User: What chemical problem does this site on the endodeoxyribonuclease RusA pose for a 70-residue minibinder?

Expert: The site spans a helix and nearby loops, mixing nonpolar side chains with acids and arginines. A binder has to cover the greasy parts without stranding polar groups away from water. All structures and binding effects here are computed, and none has been tested experimentally.

User: Here are the sequences.

Target: MITVDLPFRLPGANEYTNACRRNRFAGGKVKSDYTQAVALYFRGLPPVTEPVKIRFIWHERTRRRDKDNVAFGKKFILDGMQSAGFLPNDNNRWVVGFEDCFVYDGRDGVEIEIIEKMEE

Starting binder: NQEESLEYFLREMQKLLESFFERLRRLMREAKNGESRRKEALAELIEFLKSILRVMYFFLQDYFEEERNQ

Predicted complex (target, then binder):
Amino acid sequence: MITVDLPFRLPGANEYTNACRRNRFAGGKVKSDYTQAVALYFRGLPPVTEPVKIRFIWHERTRRRDKDNVAFGKKFILDGMQSAGFLPNDNNRWVVGFEDCFVYDGRDGVEIEIIEKMEE
Amino acid sequence: NQEESLEYFLREMQKLLESFFERLRRLMREAKNGESRRKEALAELIEFLKSILRVMYFFLQDYFEEERNQ
Repeated sequence: MITVDLPFRLPGANEYTNACRRNRFAGGKVKSDYTQAVALYFRGLPPVTEPVKIRFIWHERTRRRDKDNVAFGKKFILDGMQSAGFLPNDNNRWVVGFEDCFVYDGRDGVEIEIIEKMEE
Repeated sequence: NQEESLEYFLREMQKLLESFFERLRRLMREAKNGESRRKEALAELIEFLKSILRVMYFFLQDYFEEERNQ
């Protein structure tokens, strides 16, 4: 199991949509900047060699954002993993499932647990 | 608490900056291997630094936004 801890929150669905509506380049910049920030934390890790389950532990300061809005951040995490060469592709052959946990402990961030598919 | 969250972040950023300087030292040692390799390695190092700055910006943006909303 590999664990990565991002010390910043990712844009939610509403934030990303609003950036896209603002102008045609703002959405692309949000996607690129967050993808590269995530990739920093996966750069240099040995690529996965088996299908994985990905567990996200979302740290929020408040309950203001709905859970599905928060979990939209998977988009940037998967893009960042692929950009770093850690995850070959985010299709069904490589990603067998997701788990989402939400923790309200006064910080912004996300812990990412990569669990290679193995017999229990 | 908010103060512990800030101290945690600052320590994480210190680790990333130390990694940046370690990579810079490595680049300087390897620079005698050729002009095109040096140029590519420098570009990669600059992108690494840019990503550190992105993380700093995102954290501070969240920090000040959350404080304003409370």

Each step edits the working design, the best so far. I'm tempted to drop E66A from the panel. Would that mean missing a better binder?

Expert: Yes, keep it; predicted binding is far better, and it becomes the working design. Position 66, on the binder's second helix, touches target R61 as either glutamate or alanine, and binder Q2 gains a hydrogen bond to that arginine. The glutamate forms no salt bridge to lose, but the contacts don't explain so large a gain.

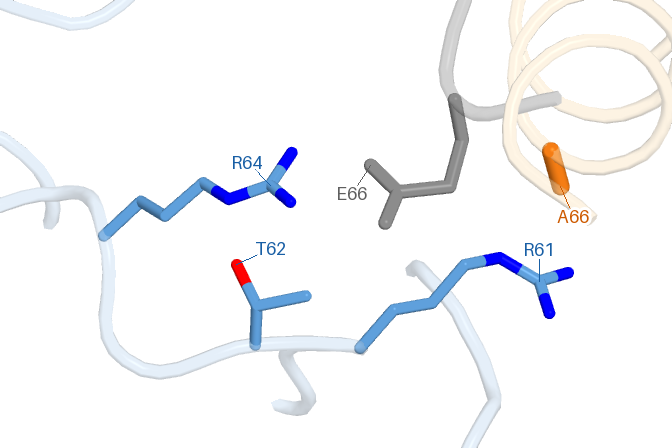
E66A beside target R61, T62 and R64, with the old side chain gray, the new one orange and target residues blue. Throughout, dashed lines are the polar contacts of just the one model drawn; only those that persist from model to model count as bonds in the text.

User: Real talk, is I52G bad news for binding?

Expert: Yes, predicted binding suffers badly. I52, in the second helix, rests against target L40, and the variant has no reliable docked position. Glycine probably both removes that nonpolar contact and loosens the helix.

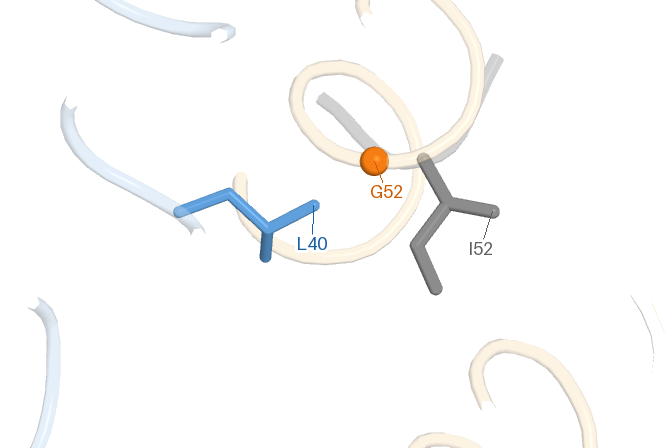
I52G near target L40, overlaid on the earlier pose.

User: Quick question: does F48I/S51A/I52A/R54D make it bind better?

Expert: No, it is predicted to bind far worse, with no dependable pose. Binder F48, S51 and I52 surround target L40, S51 hydrogen-bonds to target Q36's backbone, and R54 pairs with target D33. Thinner cover over L40 and an acid facing D33 could both hurt.

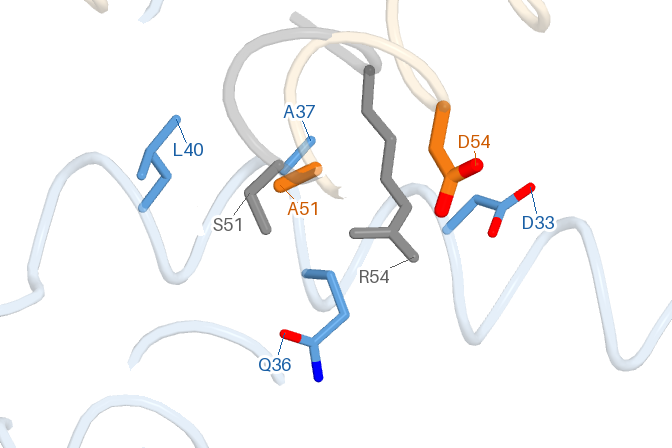
R54D and S51A with target D33, Q36, A37 and L40.

User: Classify D62Y's effect on affinity: enhancing, neutral or detrimental?

Expert: Strongly detrimental in the prediction, which cannot place the binder convincingly. D62, late in the second helix, hydrogen-bonds to target R9's backbone despite sitting near the like charge of target D108. Tyrosine may be too bulky to preserve that bond.

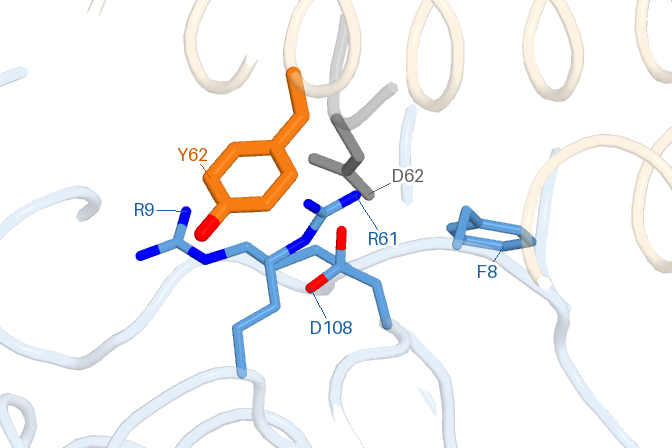
D62Y among target F8, R9, R61 and D108.

User: Give me a call on F9K/L16A/R54Y/V55Y: keep, cut or indifferent?

Expert: Cut; modelled binding worsens sharply and the pose becomes uncertain. On the first helix, binder F9 meets target P7 and L16 grazes target L40 and Y41. R54Y removes the salt bridge to target D33, while V55Y puts a large ring where valine nestles among target F8, A37 and Y41. Crowding is plausible, but no edit is isolated.

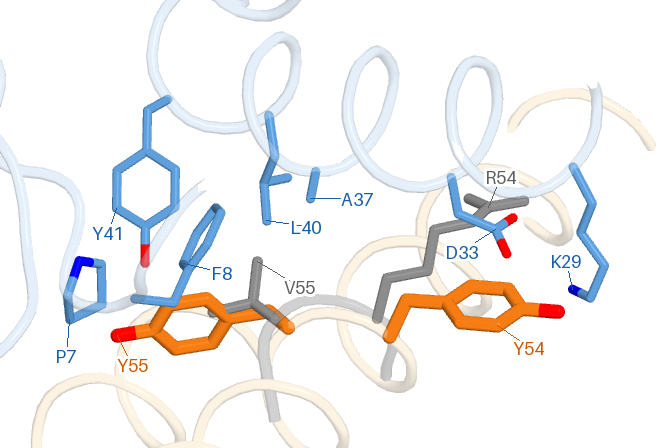
V55Y and R54Y overlaid on the earlier pose, near target F8, D33, A37 and Y41.

User: Would dropping N69L mean missing a better binder?

Expert: No, expected binding is about the same, so N69 stays. Near the binder's C-terminus, it only brushes target R64, and leucine finds no lasting partner.

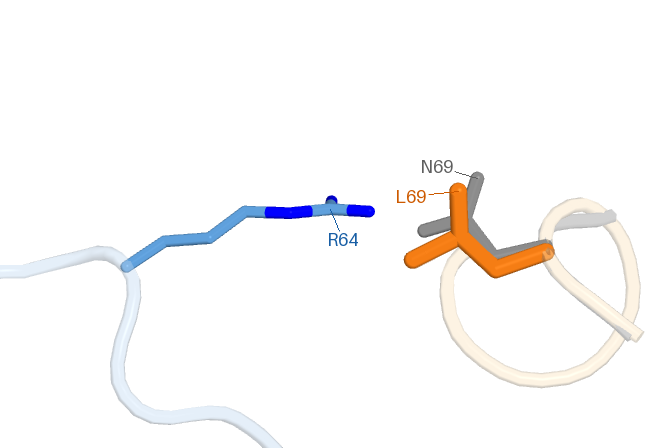
N69L near target R64.

User: Is R23K/E44Q/F48M/F59W bad news?

Expert: No, the prediction is neutral, and the edits aren't carried forward. Binder positions 23 and 44 make no steady contact either way. M48 still covers target L40 and W59 still covers target P7, suggesting both spots accept other large hydrophobic residues. Binder Q2 loses its bond to target R61 at no evident net cost.

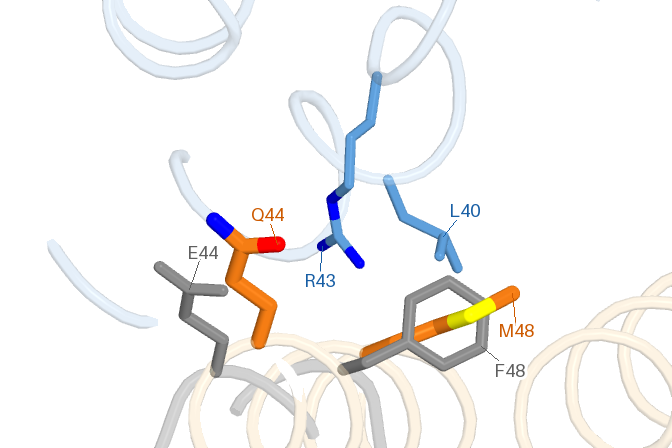
F48M and E44Q with target L40 and R43.

User: Does F58L make it bind the target better?

Expert: No, predicted binding is worse. F58, on the second helix, spans target F8, D33, Y34 and A37; leucine reaches only D33 and Y34. The binder shifts, gaining contacts near its N-terminus but losing those from S51 to target Q36's backbone, V55 to target Y41 and F59 to target P7. The flat ring seems to help seat the helix.

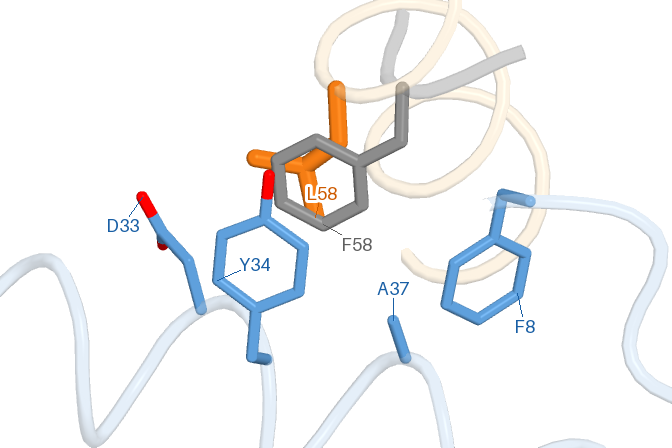
F58L against target F8, D33, Y34 and A37.

User: Is R54I/Q61R enhancing, neutral or detrimental?

Expert: Enhancing, as modelled, and this becomes the working design. I54 gives up the salt bridge to target D33 but still lies against D33 and Q36. Binder Q61 only skims target Y34, whereas arginine hydrogen-bonds to Y34 and to target R9's backbone, despite R9's positive charge. Binder E47 also gains hydrogen bonds to target Q36. Arginine's reach may help, though the edits share the credit.

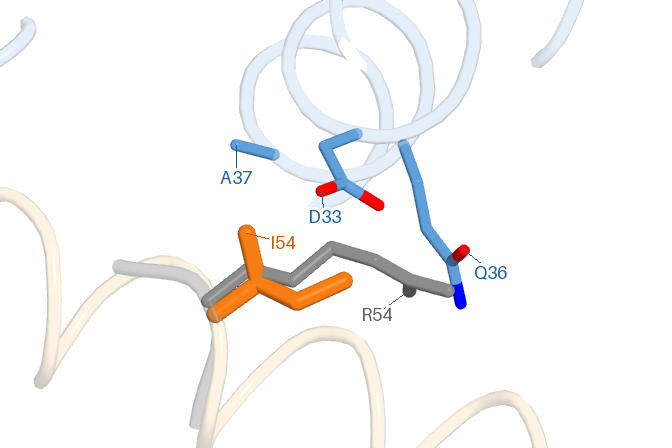
R54I beside target D33, Q36 and A37.

User: Your call on I54M/F58W?

Expert: Cut; predicted binding is far worse, with no settled pose. Binder I54 lies along target D33 and Q36, next to the patch F58 fills. Tryptophan may overfill that patch, although the more flexible methionine could contribute.

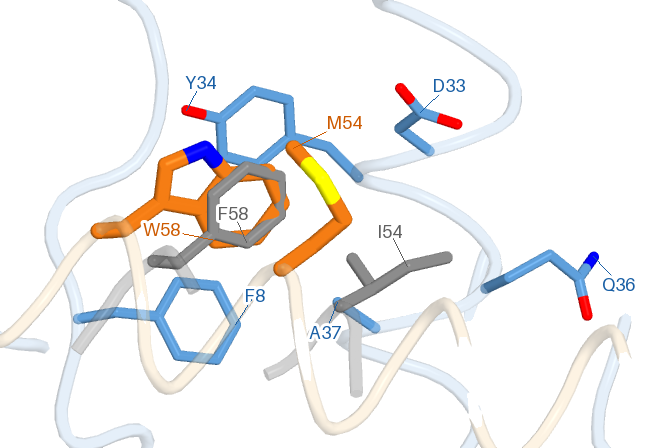
F58W and I54M with target F8, D33, Y34, Q36 and A37.

User: I'm tempted to drop K15R. Would I miss a better binder?

Expert: No, drop it; modelled binding declines. K15, on the first helix, has no regular target partner. Arginine just grazes target Y41, and binder I52 picks up contact with target L40, so the contacts don't account for the decline.

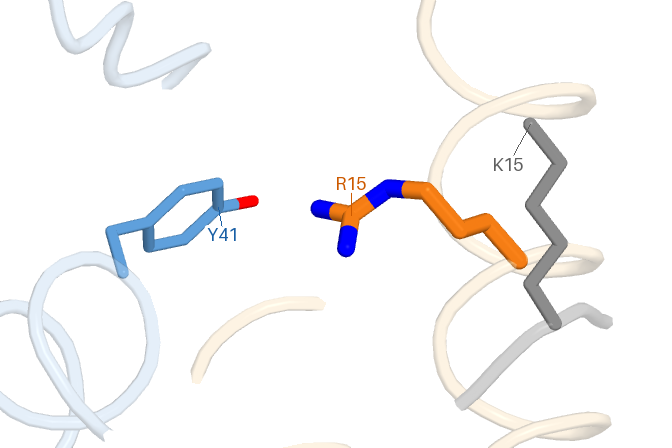
K15R near target Y41.

User: Real talk, is K50P/V55A/F59A/D62E bad news?

Expert: Yes, expected binding suffers heavily, and no pose is trustworthy. Binder K50 hardly meets target Q36, but proline there could kink the second helix. The alanines shrink V55, against target F8, A37, L40 and Y41, and F59, against target P7. D62E lengthens the acid bonded to target R9's backbone. Any of these could matter.

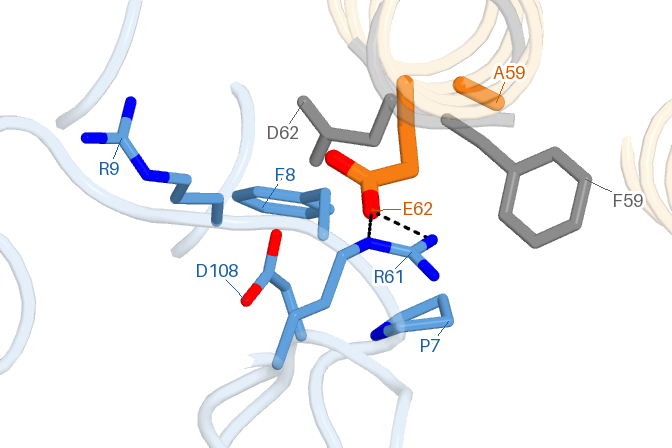
D62E and F59A with target P7, F8, R9, R61 and D108.

User: Does R26Q improve binding?

Expert: No, predicted binding stays about the same, so R26 remains. Neither side chain engages the target from this spot on the first helix.

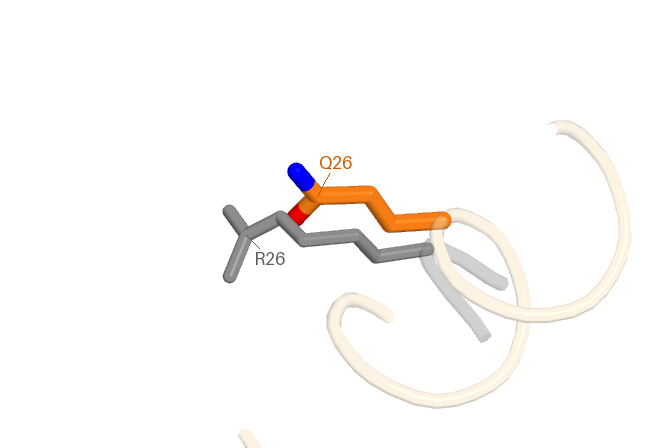
R26Q, with no target residue close enough to draw.

User: How would you classify E47D/S51E/F58W/R61Q?

Expert: Severely detrimental in the prediction, with no credible docking. The edits alter binder E47 and S51, which hydrogen-bond to target Q36, and remove the arginine bonded to target Y34 and R9's backbone. Tryptophan again replaces F58 over target F8 and Y34, which casts suspicion on it without isolating it.

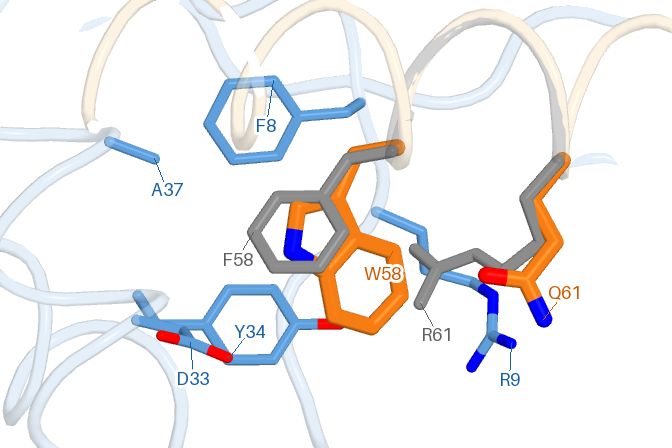
F58W and R61Q overlaid on the earlier pose, near target F8, R9, D33, Y34 and A37.

User: Keep, cut or indifferent on Y8R/L16N/R23L/L45Y?

Expert: Keep; computed binding improves, making this the working design. Binder positions 8 and 45 have no steady target contact before or after, N16 touches target L40 less than leucine does, and L23 only brushes target R43. The notable gains are elsewhere: binder E12 now lies against and hydrogen-bonds to target Y41, and S51 regains its bond to target Q36's backbone. The helices may settle differently, though which edit is responsible is unclear.

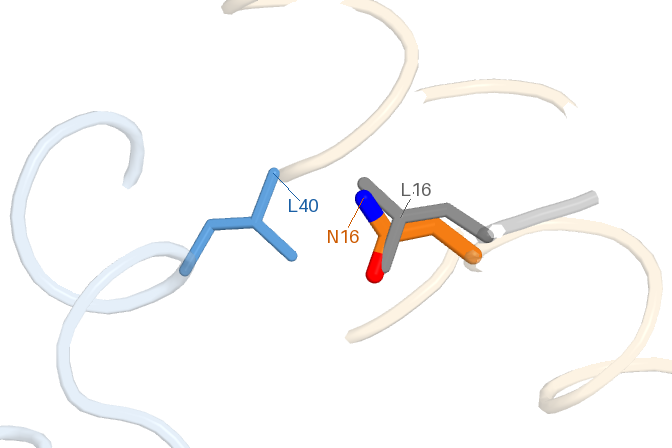
L16N beside target L40.

User: If I drop F59L, do I miss a better binder?

Expert: No, drop it; predicted binding falls steeply. Leucine still touches target P7, but binder F9 loses P7 and binder E12 loses target Y41. Since tryptophan is tolerated at 59 in an earlier combination, an aromatic ring here may brace the first helix against the target.

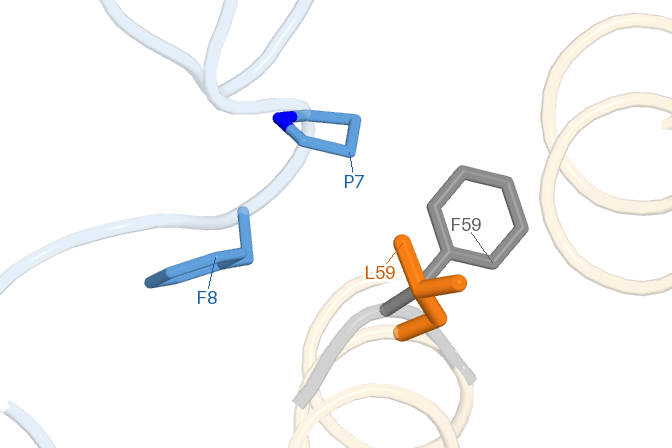
F59L with target P7 and F8.

User: Is F9L/E12V/I52M/F59E bad news for binding?

Expert: Yes, modelled binding is far worse, and the binder finds no clear placement. Binder F9 and F59 lose their rings beside target P7, valine cannot make E12's hydrogen bond to target Y41, and methionine replaces I52 against target L40. A charge against the nonpolar P7 looks costly, but blame can't be apportioned.

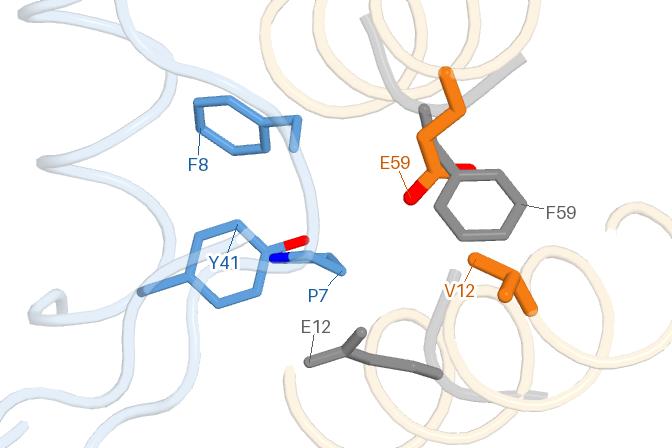
F59E and E12V with target P7, F8 and Y41.

User: Quick question: does E12N/N16L/F48L/S51A bind better?

Expert: No, it is predicted to bind worse. Binder N12 keeps a hydrogen bond to target Y41 and adds one to target D5's backbone, while L16 covers target L40 and Y41. However, L48 keeps only target R43, binder V55 also loses L40, and the bonds from binder positions 47 and 51 to target Q36 vanish. Losses on the second helix seem to outweigh gains on the first.

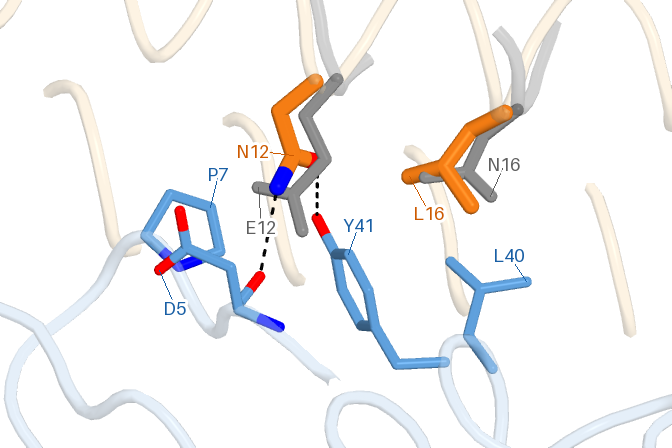
E12N and N16L with target D5, P7, L40 and Y41, the old binder overlaid on the new pose.

User: Which design comes out best, and what does this target want?

Expert: The best carries Y8R/L16N/R23L/L45Y/R54I/Q61R/E66A. It is predicted to bind far better than the start, with a confidently modelled interface.

Final binder: NQEESLERFLREMQKNLESFFELLRRLMREAKNGESRRKEALAEYIEFLKSILIVMYFFLRDYFEAERNQ

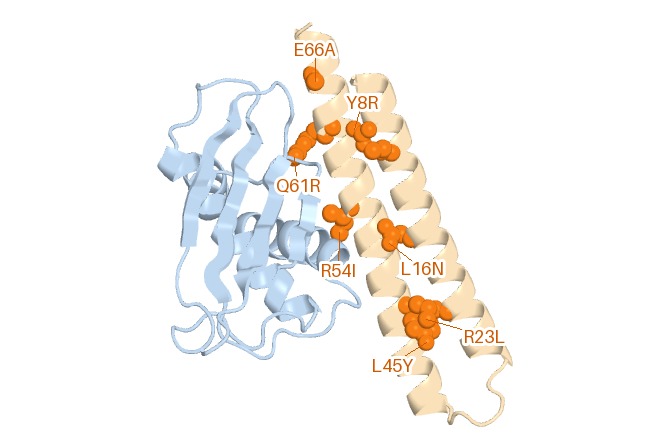
The final complex, with the target pale blue, the binder pale orange and side chains changed from the start as orange spheres.

The predictions favor a nonpolar core on the binder's second helix: phenylalanine or methionine at 48 and isoleucine at 52 over target L40, compact V55 by target A37 and Y41, and F58 across target F8 and Y34. An aromatic at 59 joins binder F9 against target P7.

Around that core, they favor hydrogen bonds from binder E47 and S51 to target Q36, binder E12 to target Y41, binder R61 to target Y34, and binder R61 and D62 to target R9's backbone. Alanine suits position 66, and with arginine at 61, position 54 needs no salt bridge.

They disfavor glycine at 52, leucine at 58 or 59, tyrosine at 62 and arginine at 15. Proline at 50, resizing V55 and tryptophan at 58 also look risky, though each appears only alongside other edits.